Interviewer: The target is a DUF3152 domain-containing protein from Streptomyces, possibly just one domain of it: MAGGPTDFRVRLATPATVDKFCAEGGLDTGGKVNCSVNHNVMINLRRWVQAPEFYPKDVVGYRSLIINHEVGHFLGHGHVTCPGEGQPAPAMMQQIKGLLGCVPNVRPYDNDGRLLTGPSVP

The starting design is a 66-residue minibinder: MSEVAAMHIQIPKHIAKNKKLSKKIRKAAKRYVKKLKKAAKKGKSDDTVMELMLEMLSELMALKNQ

A model of the two together, with the target as the first chain:
């Protein structure tokens, strides 16, 4: 029943709505993070309006990271962690939880078209 | 073309070439490559580019679950 009221969606929602929806899928978003549960991508309005305090004040750049991260989920990529001190943080890294020595980065691919990635995390 | 638009055009280009994805998904991705290039040529805002990317993600997710 693709295309109906219960079909797959990308939505901007308030932090409270994101937390409520994602908790129904078993996720604790704490009012701070986006979530992707099954076939729904819930984008936290707080994150869309402002980057977290430790991230560069570049709202457009941070929005790019949000989108690129969720596209990564669509493609079947799991979360990764920082591949090394000073390296660009991969788009599939949950950068909002901290950069772990990586530098902020919103790009999913390097200049050669290779996916920027790192060690898998559960 | 802005760096934002250039970066975002890469995404549907990669999707369009990924033969592990269905033809419907690859064709939809090609449509968004055209829309994003057109928006970039017209000097559309970064907000417009982001809305196109959200629209694309929503359409691709719907197609994937058919």

How does it sit?

Designer: Every structure and outcome here is a computer prediction, with no experimental measurement behind it. The binder's third helix lies along the target's W48, V60, I67, V71 and F74, with binder D47 forming a salt bridge to target R63. The first helix reaches the target's V106–Y109 loop, and I25 on the second meets target F74.

Interviewer: What does M50Q do? Binder M50 rests against target W48, V60, R63, S64 and I67.

Designer: It ranks higher and becomes the baseline. Glutamine keeps target R63 and I67 and hydrogen-bonds to S64 and the V60 backbone. Its amide probably suits this partly polar spot better than methionine does. Binder H8 also gains a hydrogen bond to target N68.

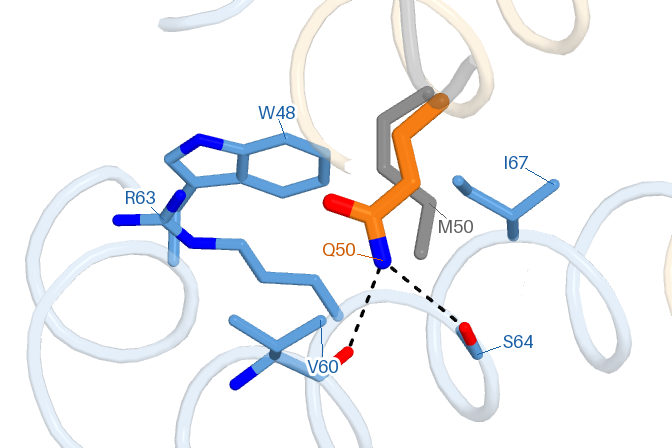
M50Q beside target W48, V60, R63, S64 and I67, with the old side chain gray, the new orange and target residues blue. Only one of the repeated predictions is pictured each time, with dashes for its possible hydrogen bonds; the text follows the consensus of the predictions, so the two can differ.

Interviewer: And L54V+S58K+L60R+M61D? Binder L54 touches target V10, W48 and I67, S58 grazes R9 and V10, L60 meets F74, and M61 spans H39 to V41 and F74.

Designer: The calculation strongly disfavors it and finds no reliable placement. Three new charges beside a largely hydrophobic surface may be responsible, though no single edit can be blamed.

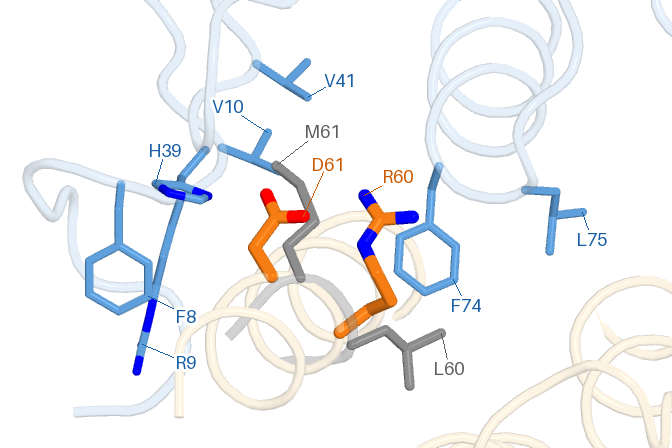
M61D and L60R, overlaid on the earlier pose, near target H39, V41 and F74.

Interviewer: V4A trims a binder valine that only brushes target V60 and S64.

Designer: It ranks lower. Alanine still skims target V60, and binder M61 loses target H39. Such faint changes don't clearly explain the drop.

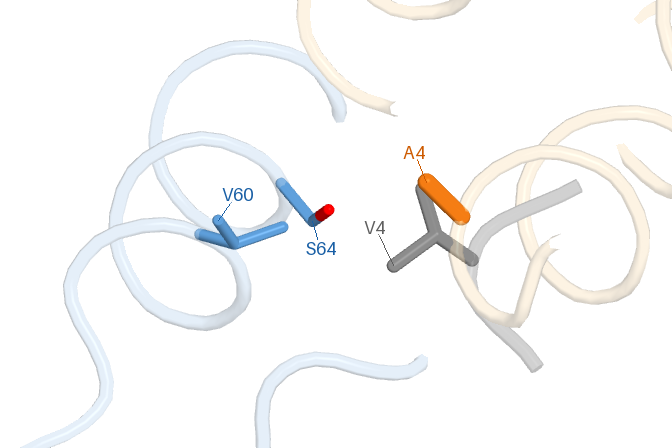
V4A near target V60 and S64.

Interviewer: Take I11L+Q50N+L57E+S58N. Binder I11 touches target N68, V71 and P108, Q50 has its hydrogen bonds, L57 meets V10, E70, V71 and F74, and S58 grazes R9 and V10.

Designer: That is predicted to be highly deleterious, leaving the binder's position uncertain. Glutamate at 57 would bring negative charge among hydrophobic groups and beside target E70, a plausible cause among several.

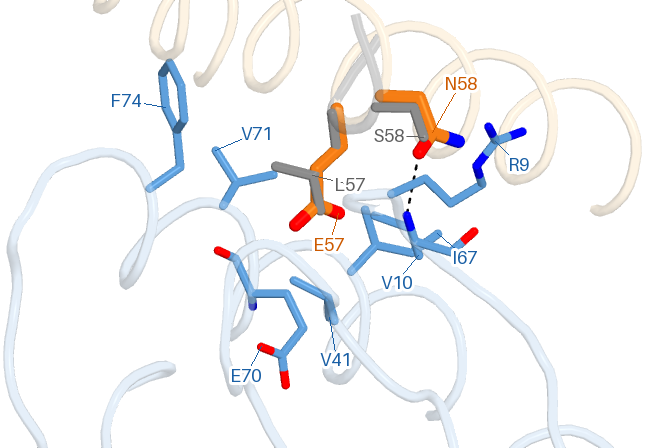
L57E and S58N with target V10, E70, V71 and F74.

Interviewer: What about I11V alone, at that same contact with target N68, V71 and P108?

Designer: The calculation favors it, so it joins the baseline. Valine retains only target V71. A smaller side chain may let the first helix settle more comfortably, but the contacts don't show why it helps.

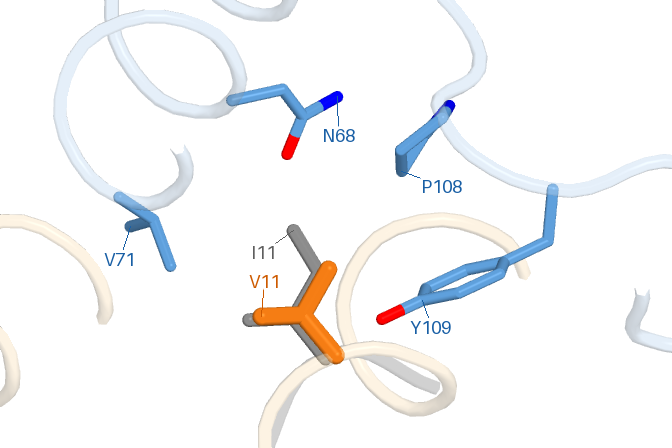
I11V near target N68, V71 and P108.

Interviewer: S58A removes the hydroxyl from a binder serine lying lightly against target R9 and V10.

Designer: It is predicted to be neutral, and serine stays. Alanine still grazes target V10, so the hydroxyl seems to contribute little.

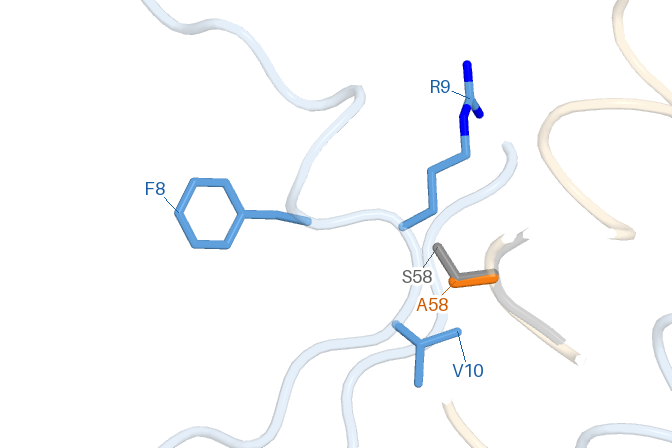
S58A beside target R9 and V10.

Interviewer: How does L54D+L60M+A62I+K64Q fare? Binder L54 touches target W48 and I67, L60 and K64 meet F74, K64 also hydrogen-bonds to its backbone, and A62 has no stable partner.

Designer: It ranks far lower. Binder M60 and Q64 keep target F74, without the hydrogen bond, and I62 brushes F8. Aspartate at 54 hardly reaches target W48 and I67. I suspect that short, charged side chain in a greasy site, though it isn't isolated.

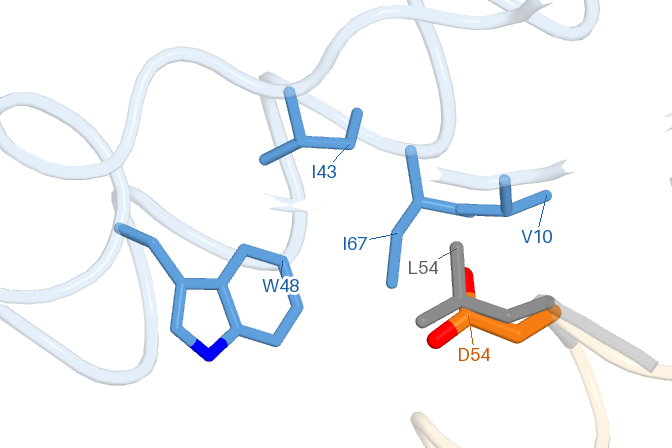
L54D near target W48 and I67.

Interviewer: L60F puts an aromatic ring where the binder's leucine meets target F74.

Designer: The ranking is essentially unchanged, so leucine remains. Phenylalanine touches target F74 too, and binder L21 gains L75, but binder K64 loses its hydrogen bond and V11 loses target V71. These may cancel out.

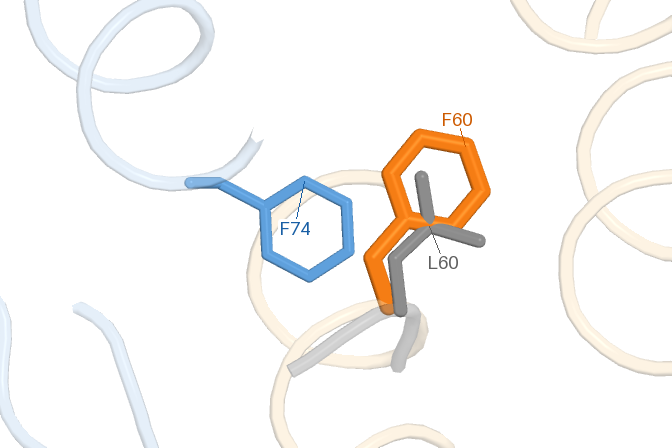
L60F beside target F74.

Interviewer: Consider H14F+Q50H+L57A+A62G. Binder H14 touches target Y109 and G113, Q50 bonds to V60 and S64, L57 meets V10, E70, V71 and F74, and A62 is free.

Designer: This is heavily disfavored. Binder F14 keeps the same partners, H50 keeps only the hydrogen bond to target S64, and A57 just skims V10 and V71. Lost packing at 57 could be the cost, and glycine at 62 may weaken the helix.

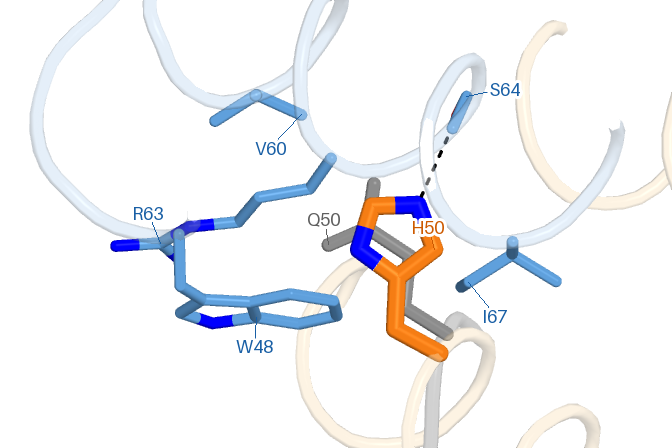
Q50H among target W48, V60, R63, S64 and I67.

Interviewer: And M7R+D46T+L54M+N65I? Binder M7 touches target S64, V106 and R107, D46 meets V60, L54 meets W48 and I67, and N65 brushes H39.

Designer: It is predicted to be deleterious. Yet binder R7 adds a salt bridge to target D58 and a backbone hydrogen bond to N68, T46 and M54 keep their partners, and I65 rests on F8 and H39. Binder I25 loses target F74, but the contacts offer no clear explanation.

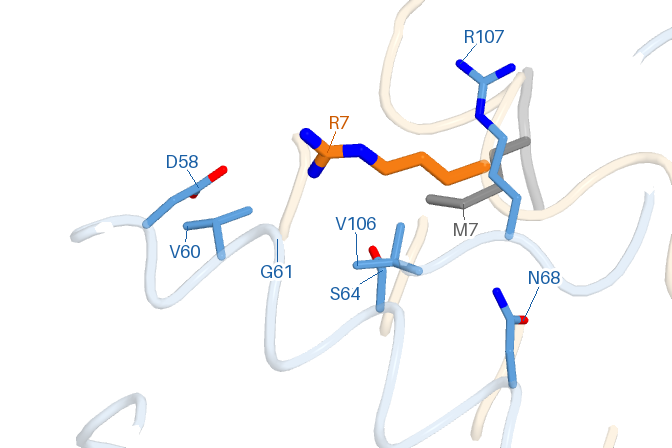
M7R near target D58, N68, V106 and R107.

Interviewer: What happens with D46Y, where the binder's aspartate touches target V60?

Designer: It ranks lower. Tyrosine still reaches only target V60, while binder M7 loses V106. Aspartate near a helix's start can stabilize it, which might matter more than added bulk.

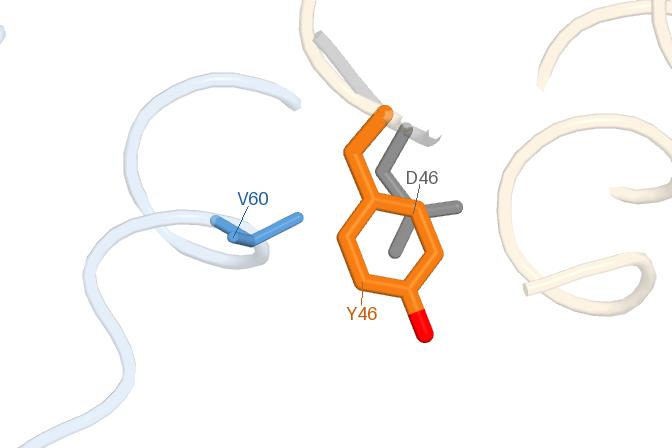
D46Y beside target V60.

Interviewer: I15V shortens a binder side chain resting on target L75.

Designer: The prediction is neutral, and the edit isn't kept. Valine makes only glancing contact with target L75, suggesting that this contact is peripheral.

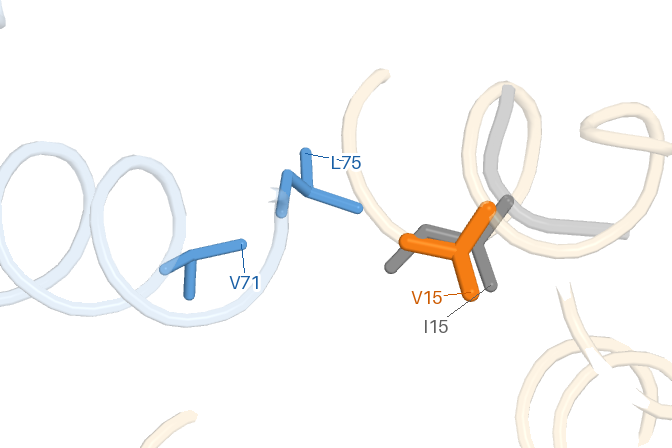
I15V near target V71 and L75.

Interviewer: How about L57F, at the binder leucine surrounded by target V10, E70, V71 and F74?

Designer: The calculation disfavors it. The ring keeps those partners, but binder M7 and V11 lose target V106 and V71. Perhaps the extra bulk nudges the first helix away, and leucine already fits the site.

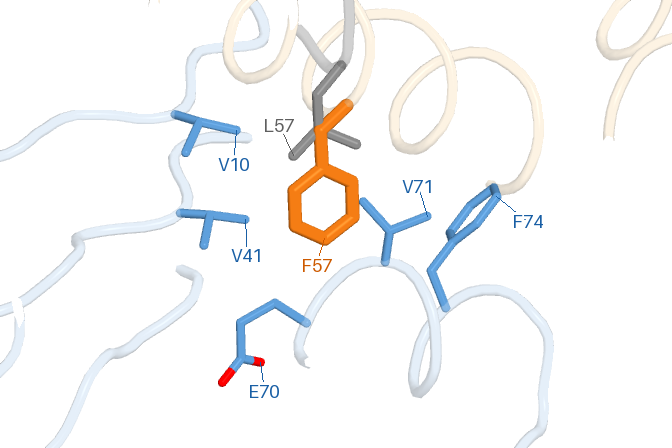
L57F among target V10, E70, V71 and F74.

Interviewer: K64P replaces the binder lysine that touches target F74 and hydrogen-bonds to its backbone.

Designer: It ranks about level, so the baseline stands. Proline makes no lasting contact, so the lysine's interactions appear dispensable. This close to the chain's end, a helix breaker probably disturbs little.

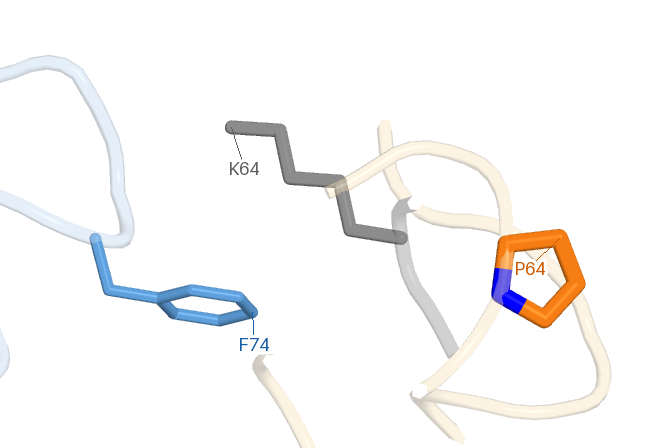
K64P near target F74.

Interviewer: And Q10M? Binder Q10 only grazes target R107, Y109 and D110.

Designer: It too is predicted to be neutral and isn't carried forward. Methionine settles against target Y109, but that contact is perhaps too exposed to matter.

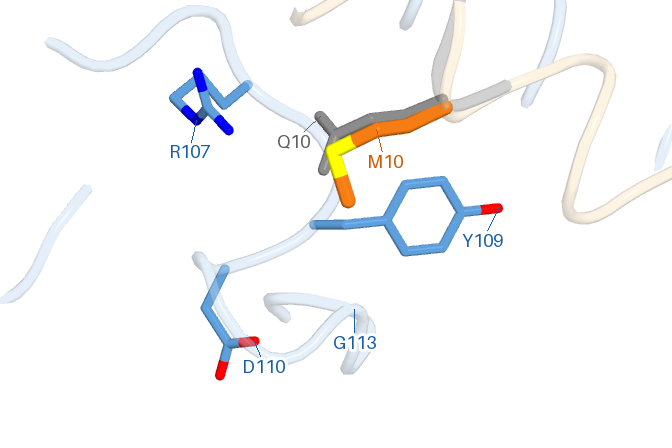
Q10M near target R107, Y109 and D110.

Interviewer: What of D46W+L54Y+L60E+N65D? Binder D46 touches target V60, L54 meets W48 and I67, L60 meets F74, and N65 brushes H39.

Designer: It ranks much lower, with no dependable binding arrangement predicted. Tyrosine may crowd the site at 54, and glutamate is a poor match for target F74, but the effects can't be separated.

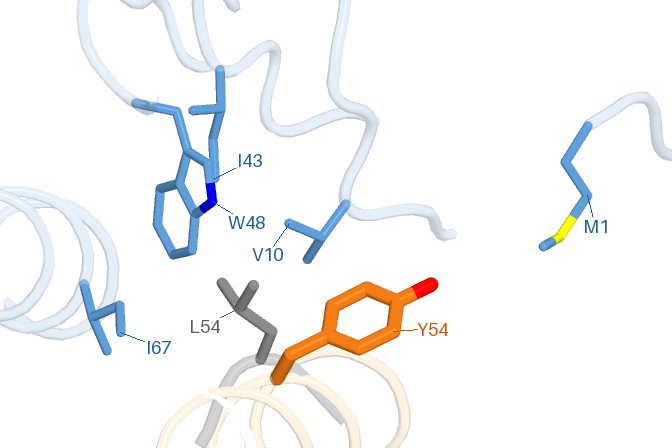
L54Y, overlaid on the earlier pose, near target I43, W48 and I67.

Interviewer: Take Q10E+P12A+H14R+M61Q. Binder Q10 grazes target R107, Y109 and D110, P12 has no stable partner, H14 touches Y109 and G113, and M61 meets H39, V41 and F74.

Designer: This is predicted to be beneficial, and all four edits enter the baseline. Binder R14 keeps histidine's partners and hydrogen-bonds to the target's G113 backbone. Binder Q61 retains only target F74, and E10 and A12 make no steady contact. Removing proline may regularize the first helix, whose V11 now reaches target P108, but no edit can take sole credit.

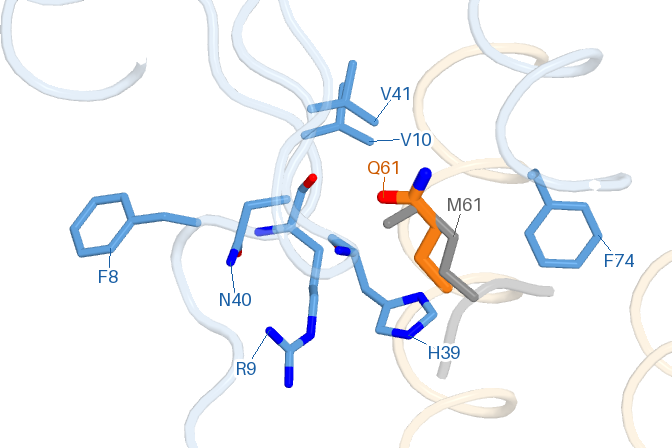
M61Q near target H39, V41 and F74.

Interviewer: How does M7L+L21E+L54A+L60F compare? Binder M7 touches target V106 and R107, L21 meets F74 and L75, L54 now meets I43 and W48, and L60 meets F74.

Designer: It is strongly disfavored, and the binder shifts position. Binder L7 keeps only target R107, E21 keeps only L75, A54 merely skims V10, and F60 stays on F74. Since L60F alone is neutral in an earlier baseline, lost hydrophobic packing at the other positions is the likelier cause.

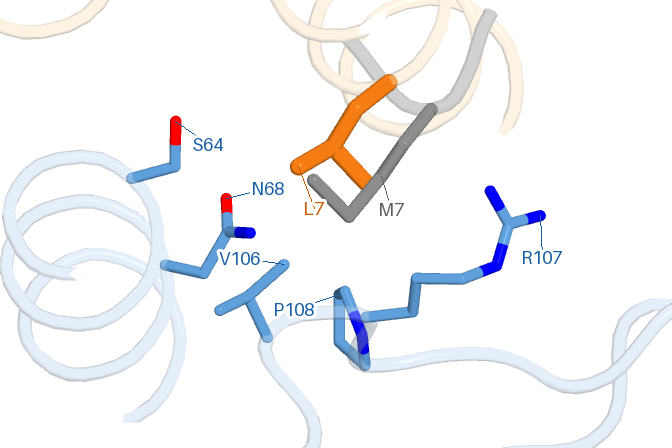
M7L near target V106 and R107.

Interviewer: A62D adds a charge where the binder's alanine brushes target T6.

Designer: The ranking hardly moves, and alanine stays. Aspartate forms a salt bridge with target R9, while binder H8 loses a hydrogen bond to target S64. An exposed ion pair may gain little over contact with water.

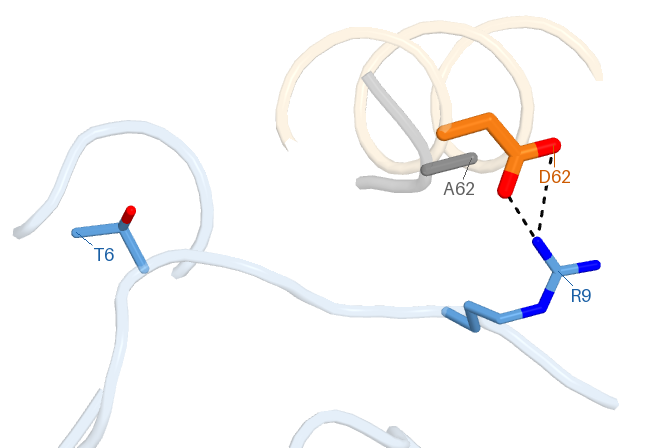
A62D near target T6 and R9.

Interviewer: Which design comes out best overall?

Designer: The one carrying Q10E+I11V+P12A+H14R+M50Q+M61Q, which ranks far higher than the start and has a confidently predicted interface: MSEVAAMHIEVAKRIAKNKKLSKKIRKAAKRYVKKLKKAAKKGKSDDTVQELMLEMLSELQALKNQ

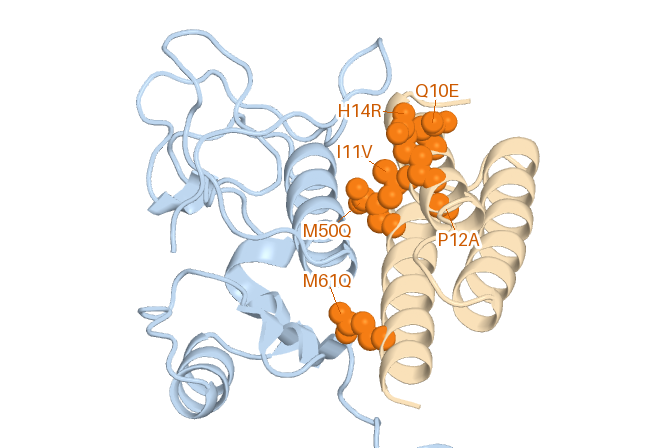
The final complex, target pale blue and binder pale orange, with side chains that differ from the start as orange spheres.

Interviewer: So what does this target want from a binder?

Designer: The predictions favor a helix with a hydrophobic center: binder L54 against target I43 and W48, L57 among V10, V71 and F74, and leucine or phenylalanine at 60 against F74. Beside it they favor glutamine at 50, hydrogen-bonding to target V60 and S64, and aspartate over tyrosine at 46. On the first helix they favor valine at 4 and 11, with M7 and R14 meeting the target's V106–G113 stretch, though arginine's support comes only from a combined design.

They disfavor extra bulk at binder 57. Designs that shrink or charge 54 or 57 also rank far lower, always alongside other edits. New contacts at the rim, such as those from binder 10 or 62, bring no predicted gain by themselves.